Nanobody substitutions at a helix and loop surface of aminoglycoside phosphotransferase

The nanobody covered a largely nonpolar patch on its target, an aminoglycoside phosphotransferase from Actinomycetes. The patch comprised a helix near the C-terminus, the tail that follows it, and a neighbouring loop and strand. All structures and binding effects described here, however plausible, were computed rather than measured.

Target sequence: MTIPDTWSRAVWRREAAPAIPSVQVTGGHMTSDGTRHHADYVGDSLWVVDYLPGRQLTREQATAAMRIAVAPERLEVDRWASLLGLTAAEARGFAELPVSA

Starting nanobody sequence: DVQLVESGGGSVQAGGSLRLSCAASGRTSSIANVAWFRQAPGKEREFVVAIRVSDRGTSYADSVKGRFTISVDNAKDTVYLQMNSLKPEDTAVYYCAAILSVITSSGTNLYWGLGTQVTVSS

Residues were numbered sequentially along each chain, not by an antibody scheme. In the starting complex, binder N33, A35, F37, I99 and L110 gathered around target F94 on the helix, and binder R45 formed a salt bridge with target E90. On either side, binder R52 and N109 hydrogen-bonded to the backbone of target P98 and P53, respectively. Each candidate carried binder substitutions made in the best design so far, termed the parent.

1. Relative to the parent, N33Q made the nanobody a poorer predicted binder. The CDR1 asparagine had rested against target F94 and L97. Glutamine keeps the amide and adds one methylene, which may have been hard to accommodate in this background, but the candidate gave no reliable model of the complex.

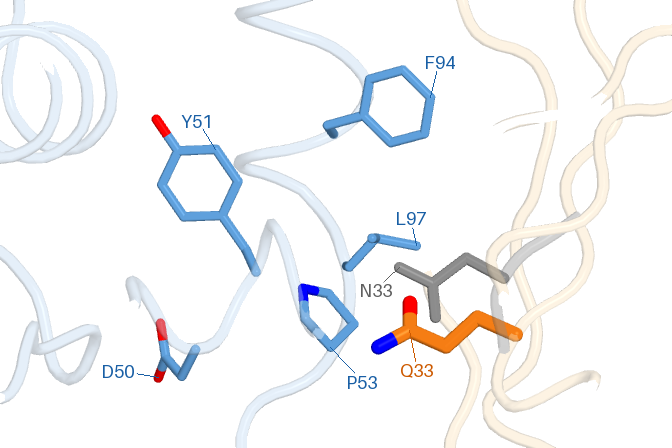
N33Q near target Y51, P53, F94 and L97, with the old side chain gray, the new one orange and target residues blue. Throughout, dashed lines are the polar contacts of just the one model drawn; only those that persist from model to model count as bonds in the text.

2. The I99V variant was predicted to bind the target far worse. In CDR3, I99 had spanned target P53 and F94, linking the loop and helix. Valine could not be placed with confidence; being one carbon smaller, it may have left this nonpolar space underfilled.

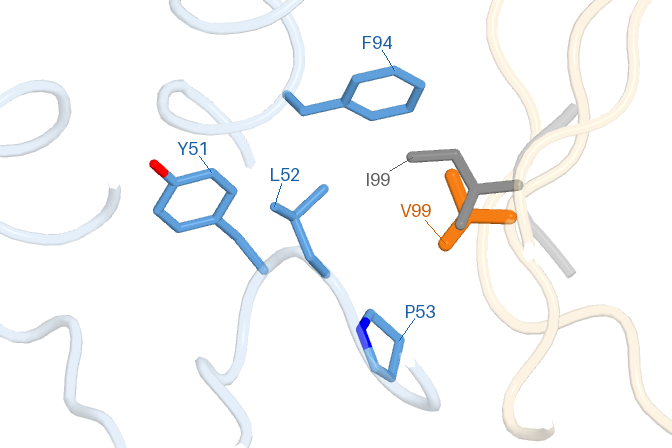
I99V beside target Y51, L52, P53 and F94.

3. With R52I in place, predicted binding was much weaker than for the parent. The CDR2 arginine had hydrogen-bonded to the backbone of target P98 and lain against target S100. The new binding mode was uncertain, but an isoleucine side chain has neither the reach nor the donor groups for that bond.

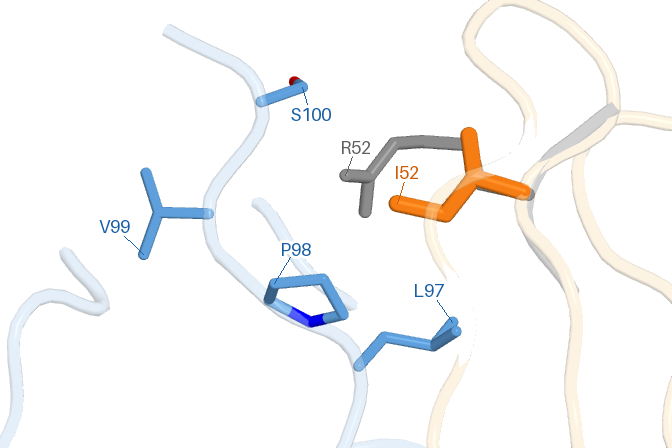
R52I, overlaid on the parent's pose, with target L97, P98, V99 and S100.

4. In the N33K+G57R+S101I variant, the modelled interaction was greatly weakened. Binder N33 had contacted target F94 and L97, while G57 only grazed the target's tail and S101 its loop. No dependable complex emerged. Placing a lysine charge against nonpolar residues may have been costly, although the three effects could not be separated.

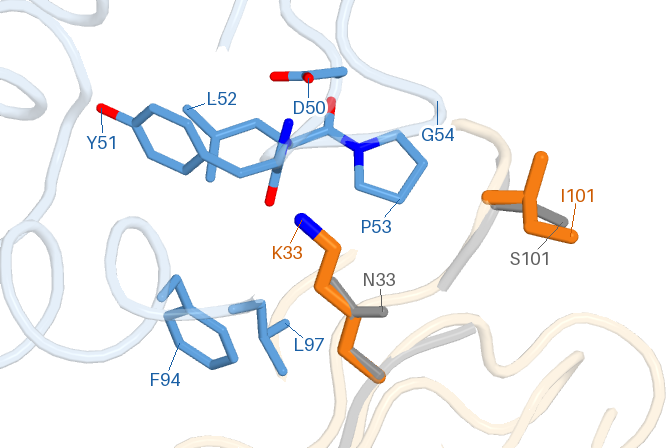
N33K and S101I, overlaid on the parent's pose, with target P53, G54, F94 and L97.

5. N33H+I103P yielded a poorer predicted binder than the parent. Histidine put a rigid ring at the position facing target F94 and L97. Proline replaced a side chain that had leaned on target G54 and R55, and it also restricts the backbone. Either could have been responsible, and the new contacts remained unresolved.

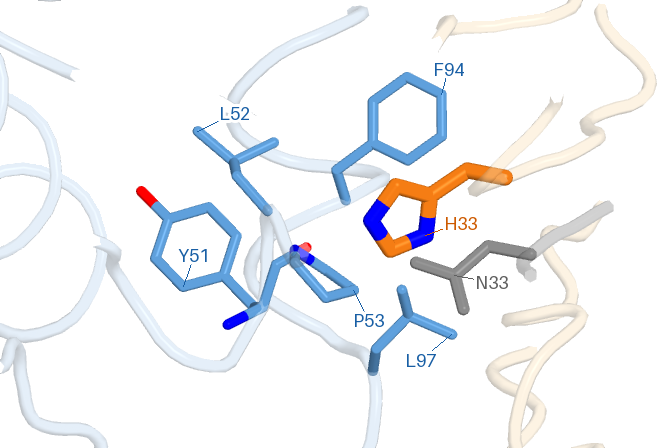
N33H among target Y51, P53, F94 and L97.

6. The G57M variant bound worse, according to the prediction. Binder G57 had made only slight contact with target L97 and P98, and the candidate had no trustworthy pose. The contacts did not explain the loss, though CDR2 may need the small size or backbone freedom of glycine here.

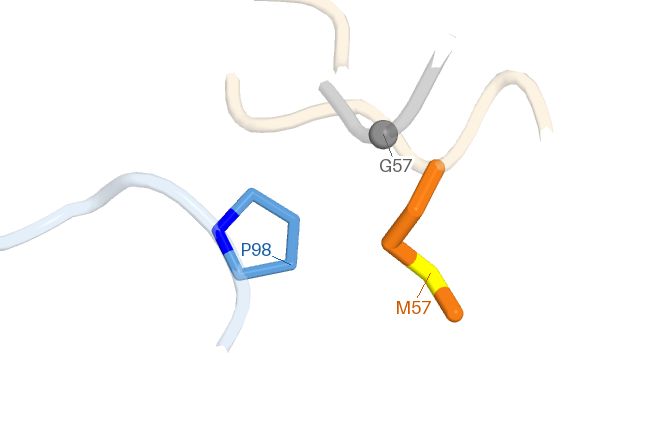
G57M near target P98.

7. With I51T+G57E in place, computed binding was much weaker. Both original residues lay at the fringe of the interface near target L97, and neither replacement could be located reliably. Every candidate lacking binder G57 had now fared worse, whether the replacement was positive, neutral or negative, consistent with a structural role for the glycine.

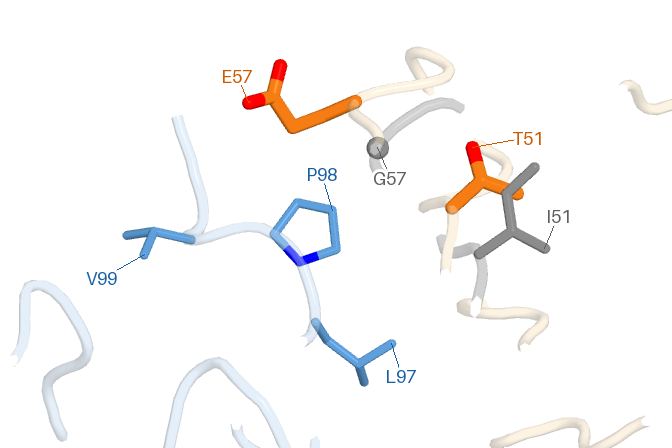
I51T and G57E near target L97, P98 and V99.

8. In the R52M+I99L+L110F variant, the predicted interaction was severely weakened. Methionine cannot form the arginine's hydrogen bond to target P98, and the other substitutions reshaped two side chains that had met target F94. Without a credible model of the complex, the loss could not be assigned to any one change.

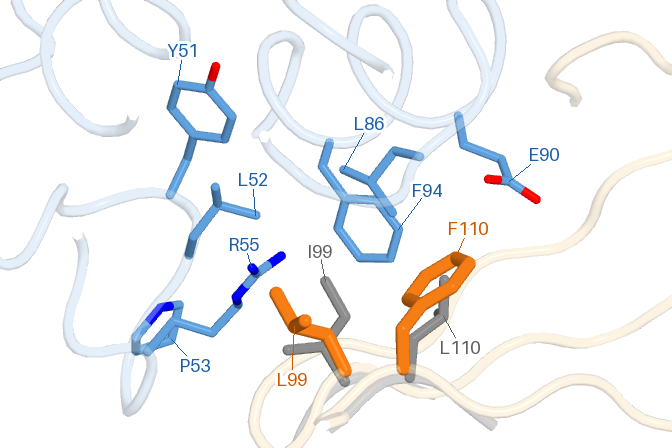
I99L and L110F with target P53, R55, L86, E90 and F94.

9. Relative to the parent, N33Q+I51A+T58S made the nanobody a far better predicted binder, and this candidate became the parent. Whereas N33 had contacted target F94 and L97, Q33 hydrogen-bonded to the backbone of target Y51 and lay against target P53 and L97. Binder A51 and S58 remained as peripheral as their predecessors. The salt bridge from binder R45 to target E90 was lost, as were contacts of binder F47 with target E96 and binder I103 with target G54. Because N33Q alone had been unfavorable, the CDR2 changes evidently mattered, perhaps by letting the nanobody settle where glutamine could reach the loop.

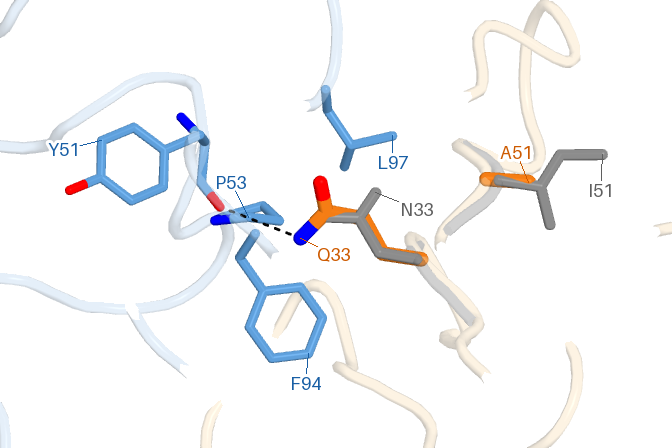
N33Q and I51A with target Y51, P53, F94 and L97.

10. The Q33Y+S58R variant was expected to bind far worse. It exchanged the amide bonded to target Y51 for a bulky ring, and added a long cation where serine had skimmed target L97 and P98. Crowding was a possible cause, but the binding geometry was too uncertain to show it.

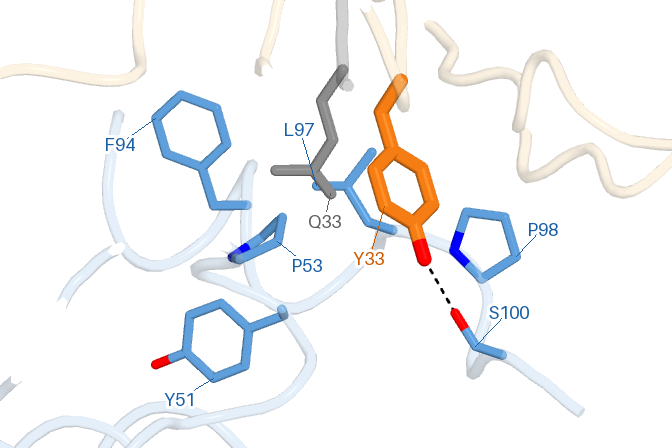
Q33Y among target Y51, P53, F94 and L97.

11. With Q33N+S58T+I99M in place, predicted binding was about the same, and the parent was retained. Binder N33 gave up the bond to target Y51 and returned to target F94 and L97, while T58 stayed marginal. Binder M99 kept the isoleucine's contacts with target P53 and F94 and added target L52. A gain at position 99 may thus have offset a loss at position 33.

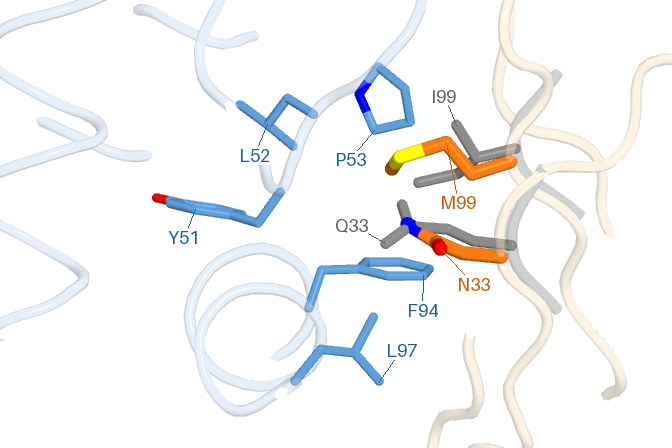
Q33N and I99M with target Y51, L52, P53, F94 and L97.

12. In the R52Y+D55G variant, the computed interaction was greatly weakened. Binder R52 had engaged target P98 and S100, whereas D55 only brushed target S100 and A101. No convincing pose was obtained. Loss of the arginine's hydrogen bond would match the earlier replacements, although glycine might also have loosened CDR2.

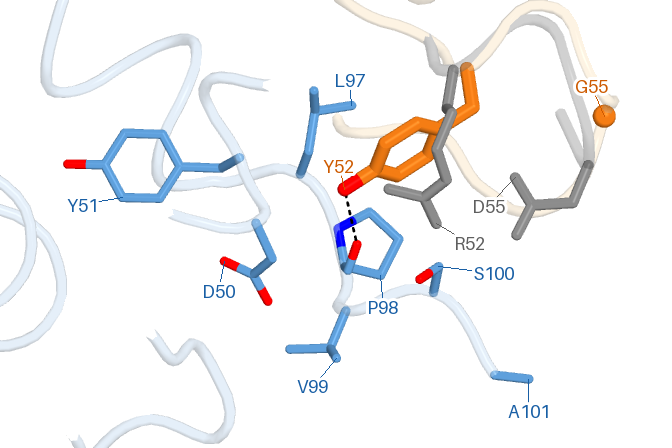
R52Y and D55G beside the target tail from L97 to A101.

13. S59T+S101G produced a better predicted binder than the parent and was carried forward. Binder S59 had hydrogen-bonded to the backbone of target E96; T59 lost that bond but, with its extra methyl group, contacted both target E96 and L97. Binder G101 lay lightly against target P53 and G54, where serine had grazed only the latter. Elsewhere, binder Q33 gained contact with target F94, and binder I103 regained target G54. Closer nonpolar packing, a more pliable CDR3, or both could account for the gain.

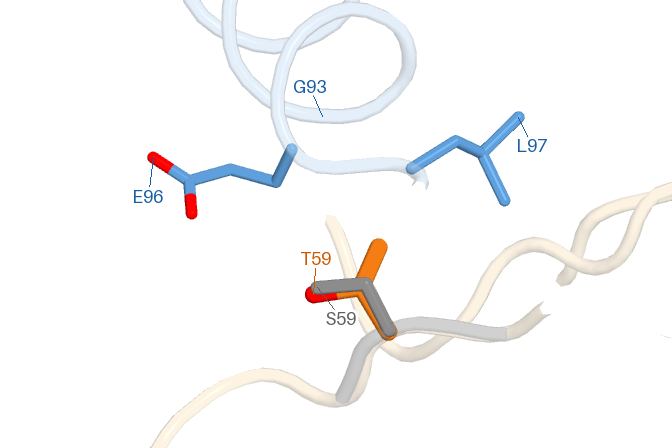
S59T beside target G93, E96 and L97.

14. The L110Y variant was predicted to bind far worse. In this parent, the CDR3 leucine made only glancing contact with target L86 and E90. A larger ring with a polar hydroxyl may not have fitted beside the helix, but no reliable structure was available to confirm this.

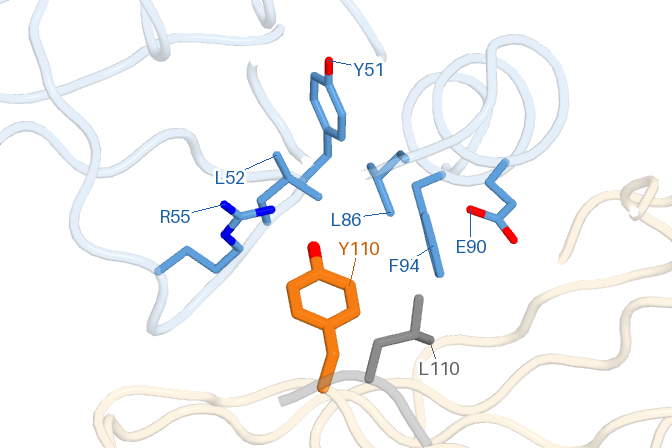
L110Y near target R55, L86, E90 and F94.

15. With Q33F+G101M in place, modelled binding was much weaker than for the parent. Binder Q33 had combined its bond to target Y51 with packing against target P53, F94 and L97. Phenylalanine cannot supply that bond, and methionine added bulk near target P53 and G54. The new contacts were undetermined, and either change may have contributed.

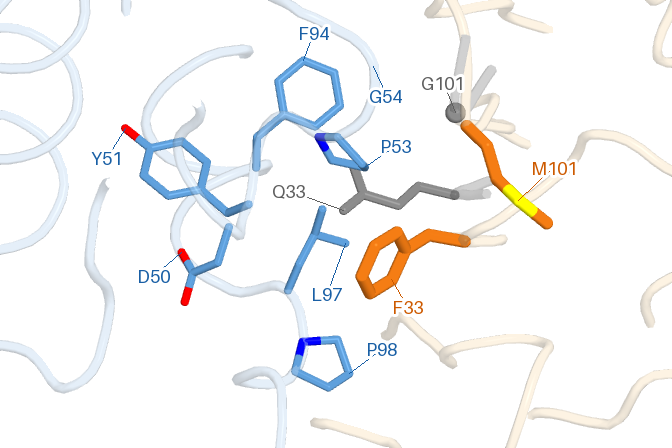
Q33F and G101M with target Y51, P53, G54, F94 and L97.

16. In the A51I variant, the predicted interaction was weakened. Both residues scarcely reached target L97, yet with isoleucine restored, binder A32 lost contact with target P53 and binder A50 with target F94. This reversion isolated a benefit of alanine and suggested that it acted indirectly, through the seating of nearby residues.

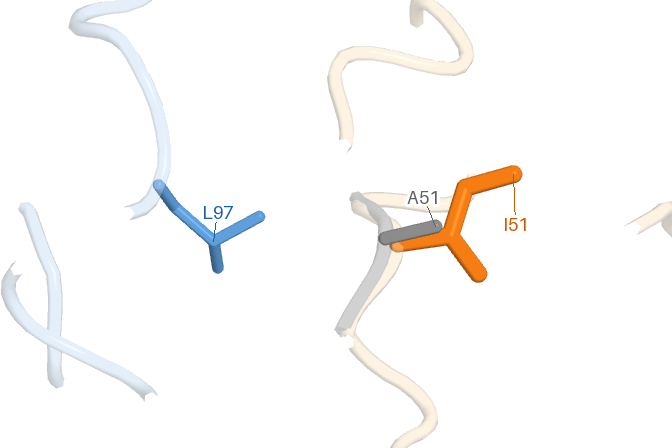
A51I near target L97.

17. Relative to the parent, T59W made the nanobody a far poorer predicted binder. Threonine had fitted against target E96 and L97 at the end of the helix. Tryptophan could not be positioned with any certainty and was probably too large for a site that had accepted serine and threonine.

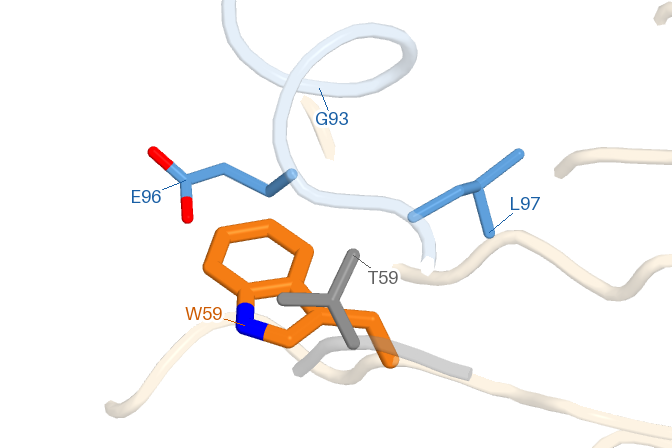
T59W beside target G93, E96 and L97.

18. The I99M variant was predicted to bind better and became the parent. Methionine preserved the contacts with target P53 and F94 and extended to target L52, as in candidate 11. Binder I103 also shifted from target G54 to Q56. The longer, unbranched side chain appeared to fill the space between loop and helix more fully, in keeping with the poor result for valine.

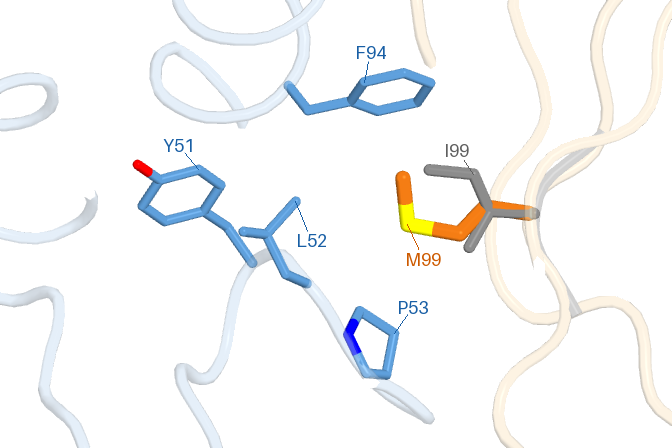
I99M beside target Y51, L52, P53 and F94.

19. With R52N+S58K+L100S in place, computed binding was much weaker. In this parent, binder R52 hydrogen-bonded to both target S100 and the backbone of target P98, while binder S58 and L100 hardly met the target. The complex could not be modelled reliably. Asparagine was probably too short to replace arginine, though its effect was not isolated.

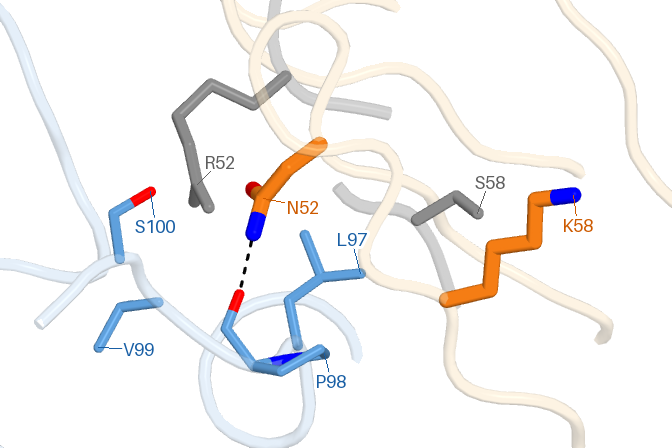
R52N and S58K with target L97, P98, V99 and S100.

The best design overall was candidate 18, which carried N33Q+I51A+T58S+S59T+I99M+S101G. It was predicted to bind far better than the starting nanobody. Its interface was modelled with confidence and again included the salt bridge from binder R45 to target E90.

Final nanobody sequence: DVQLVESGGGSVQAGGSLRLSCAASGRTSSIAQVAWFRQAPGKEREFVVAARVSDRGSTYADSVKGRFTISVDNAKDTVYLQMNSLKPEDTAVYYCAAMLGVITSSGTNLYWGLGTQVTVSS

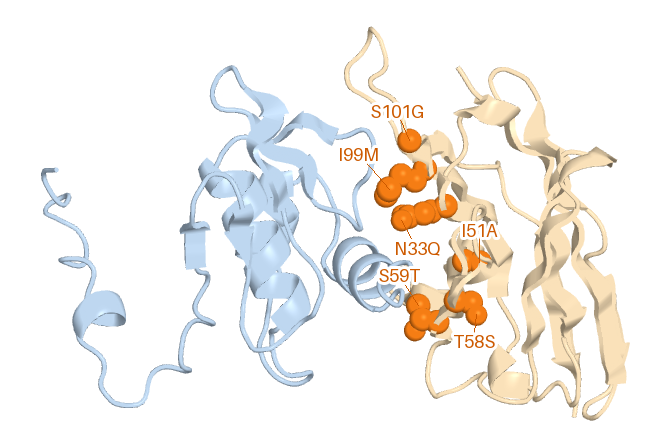
The whole final complex, with the target pale blue, the binder pale orange and the side chains that differ from the start as orange spheres.

Taken together, the predictions favored closely fitted nonpolar packing over target P53, F94 and L97, bordered by hydrogen bonds to exposed backbone. Binder position 99 did best with a long, flexible methionine that reached target L52. Position 52 favored arginine, bonded to target P98 and S100. At position 33, glutamine bonded to target Y51, but it was favored only alongside changes in CDR2, where a small alanine at 51 was preferred to isoleucine. Compact residues suited binder positions 57, 59 and 101, although T59 and G101 were introduced only as a pair. Binder A35, F37, R45, F47, A50 and W112 covered the helix and N109 held the loop, but these were never varied.

The predictions argued against replacing binder R52 or G57, shortening residue 99, or placing large aromatic residues at 59 or 110. Rings or lysine at 33 and long cations at 58 also appeared only in poorer candidates, though always in combination with other substitutions.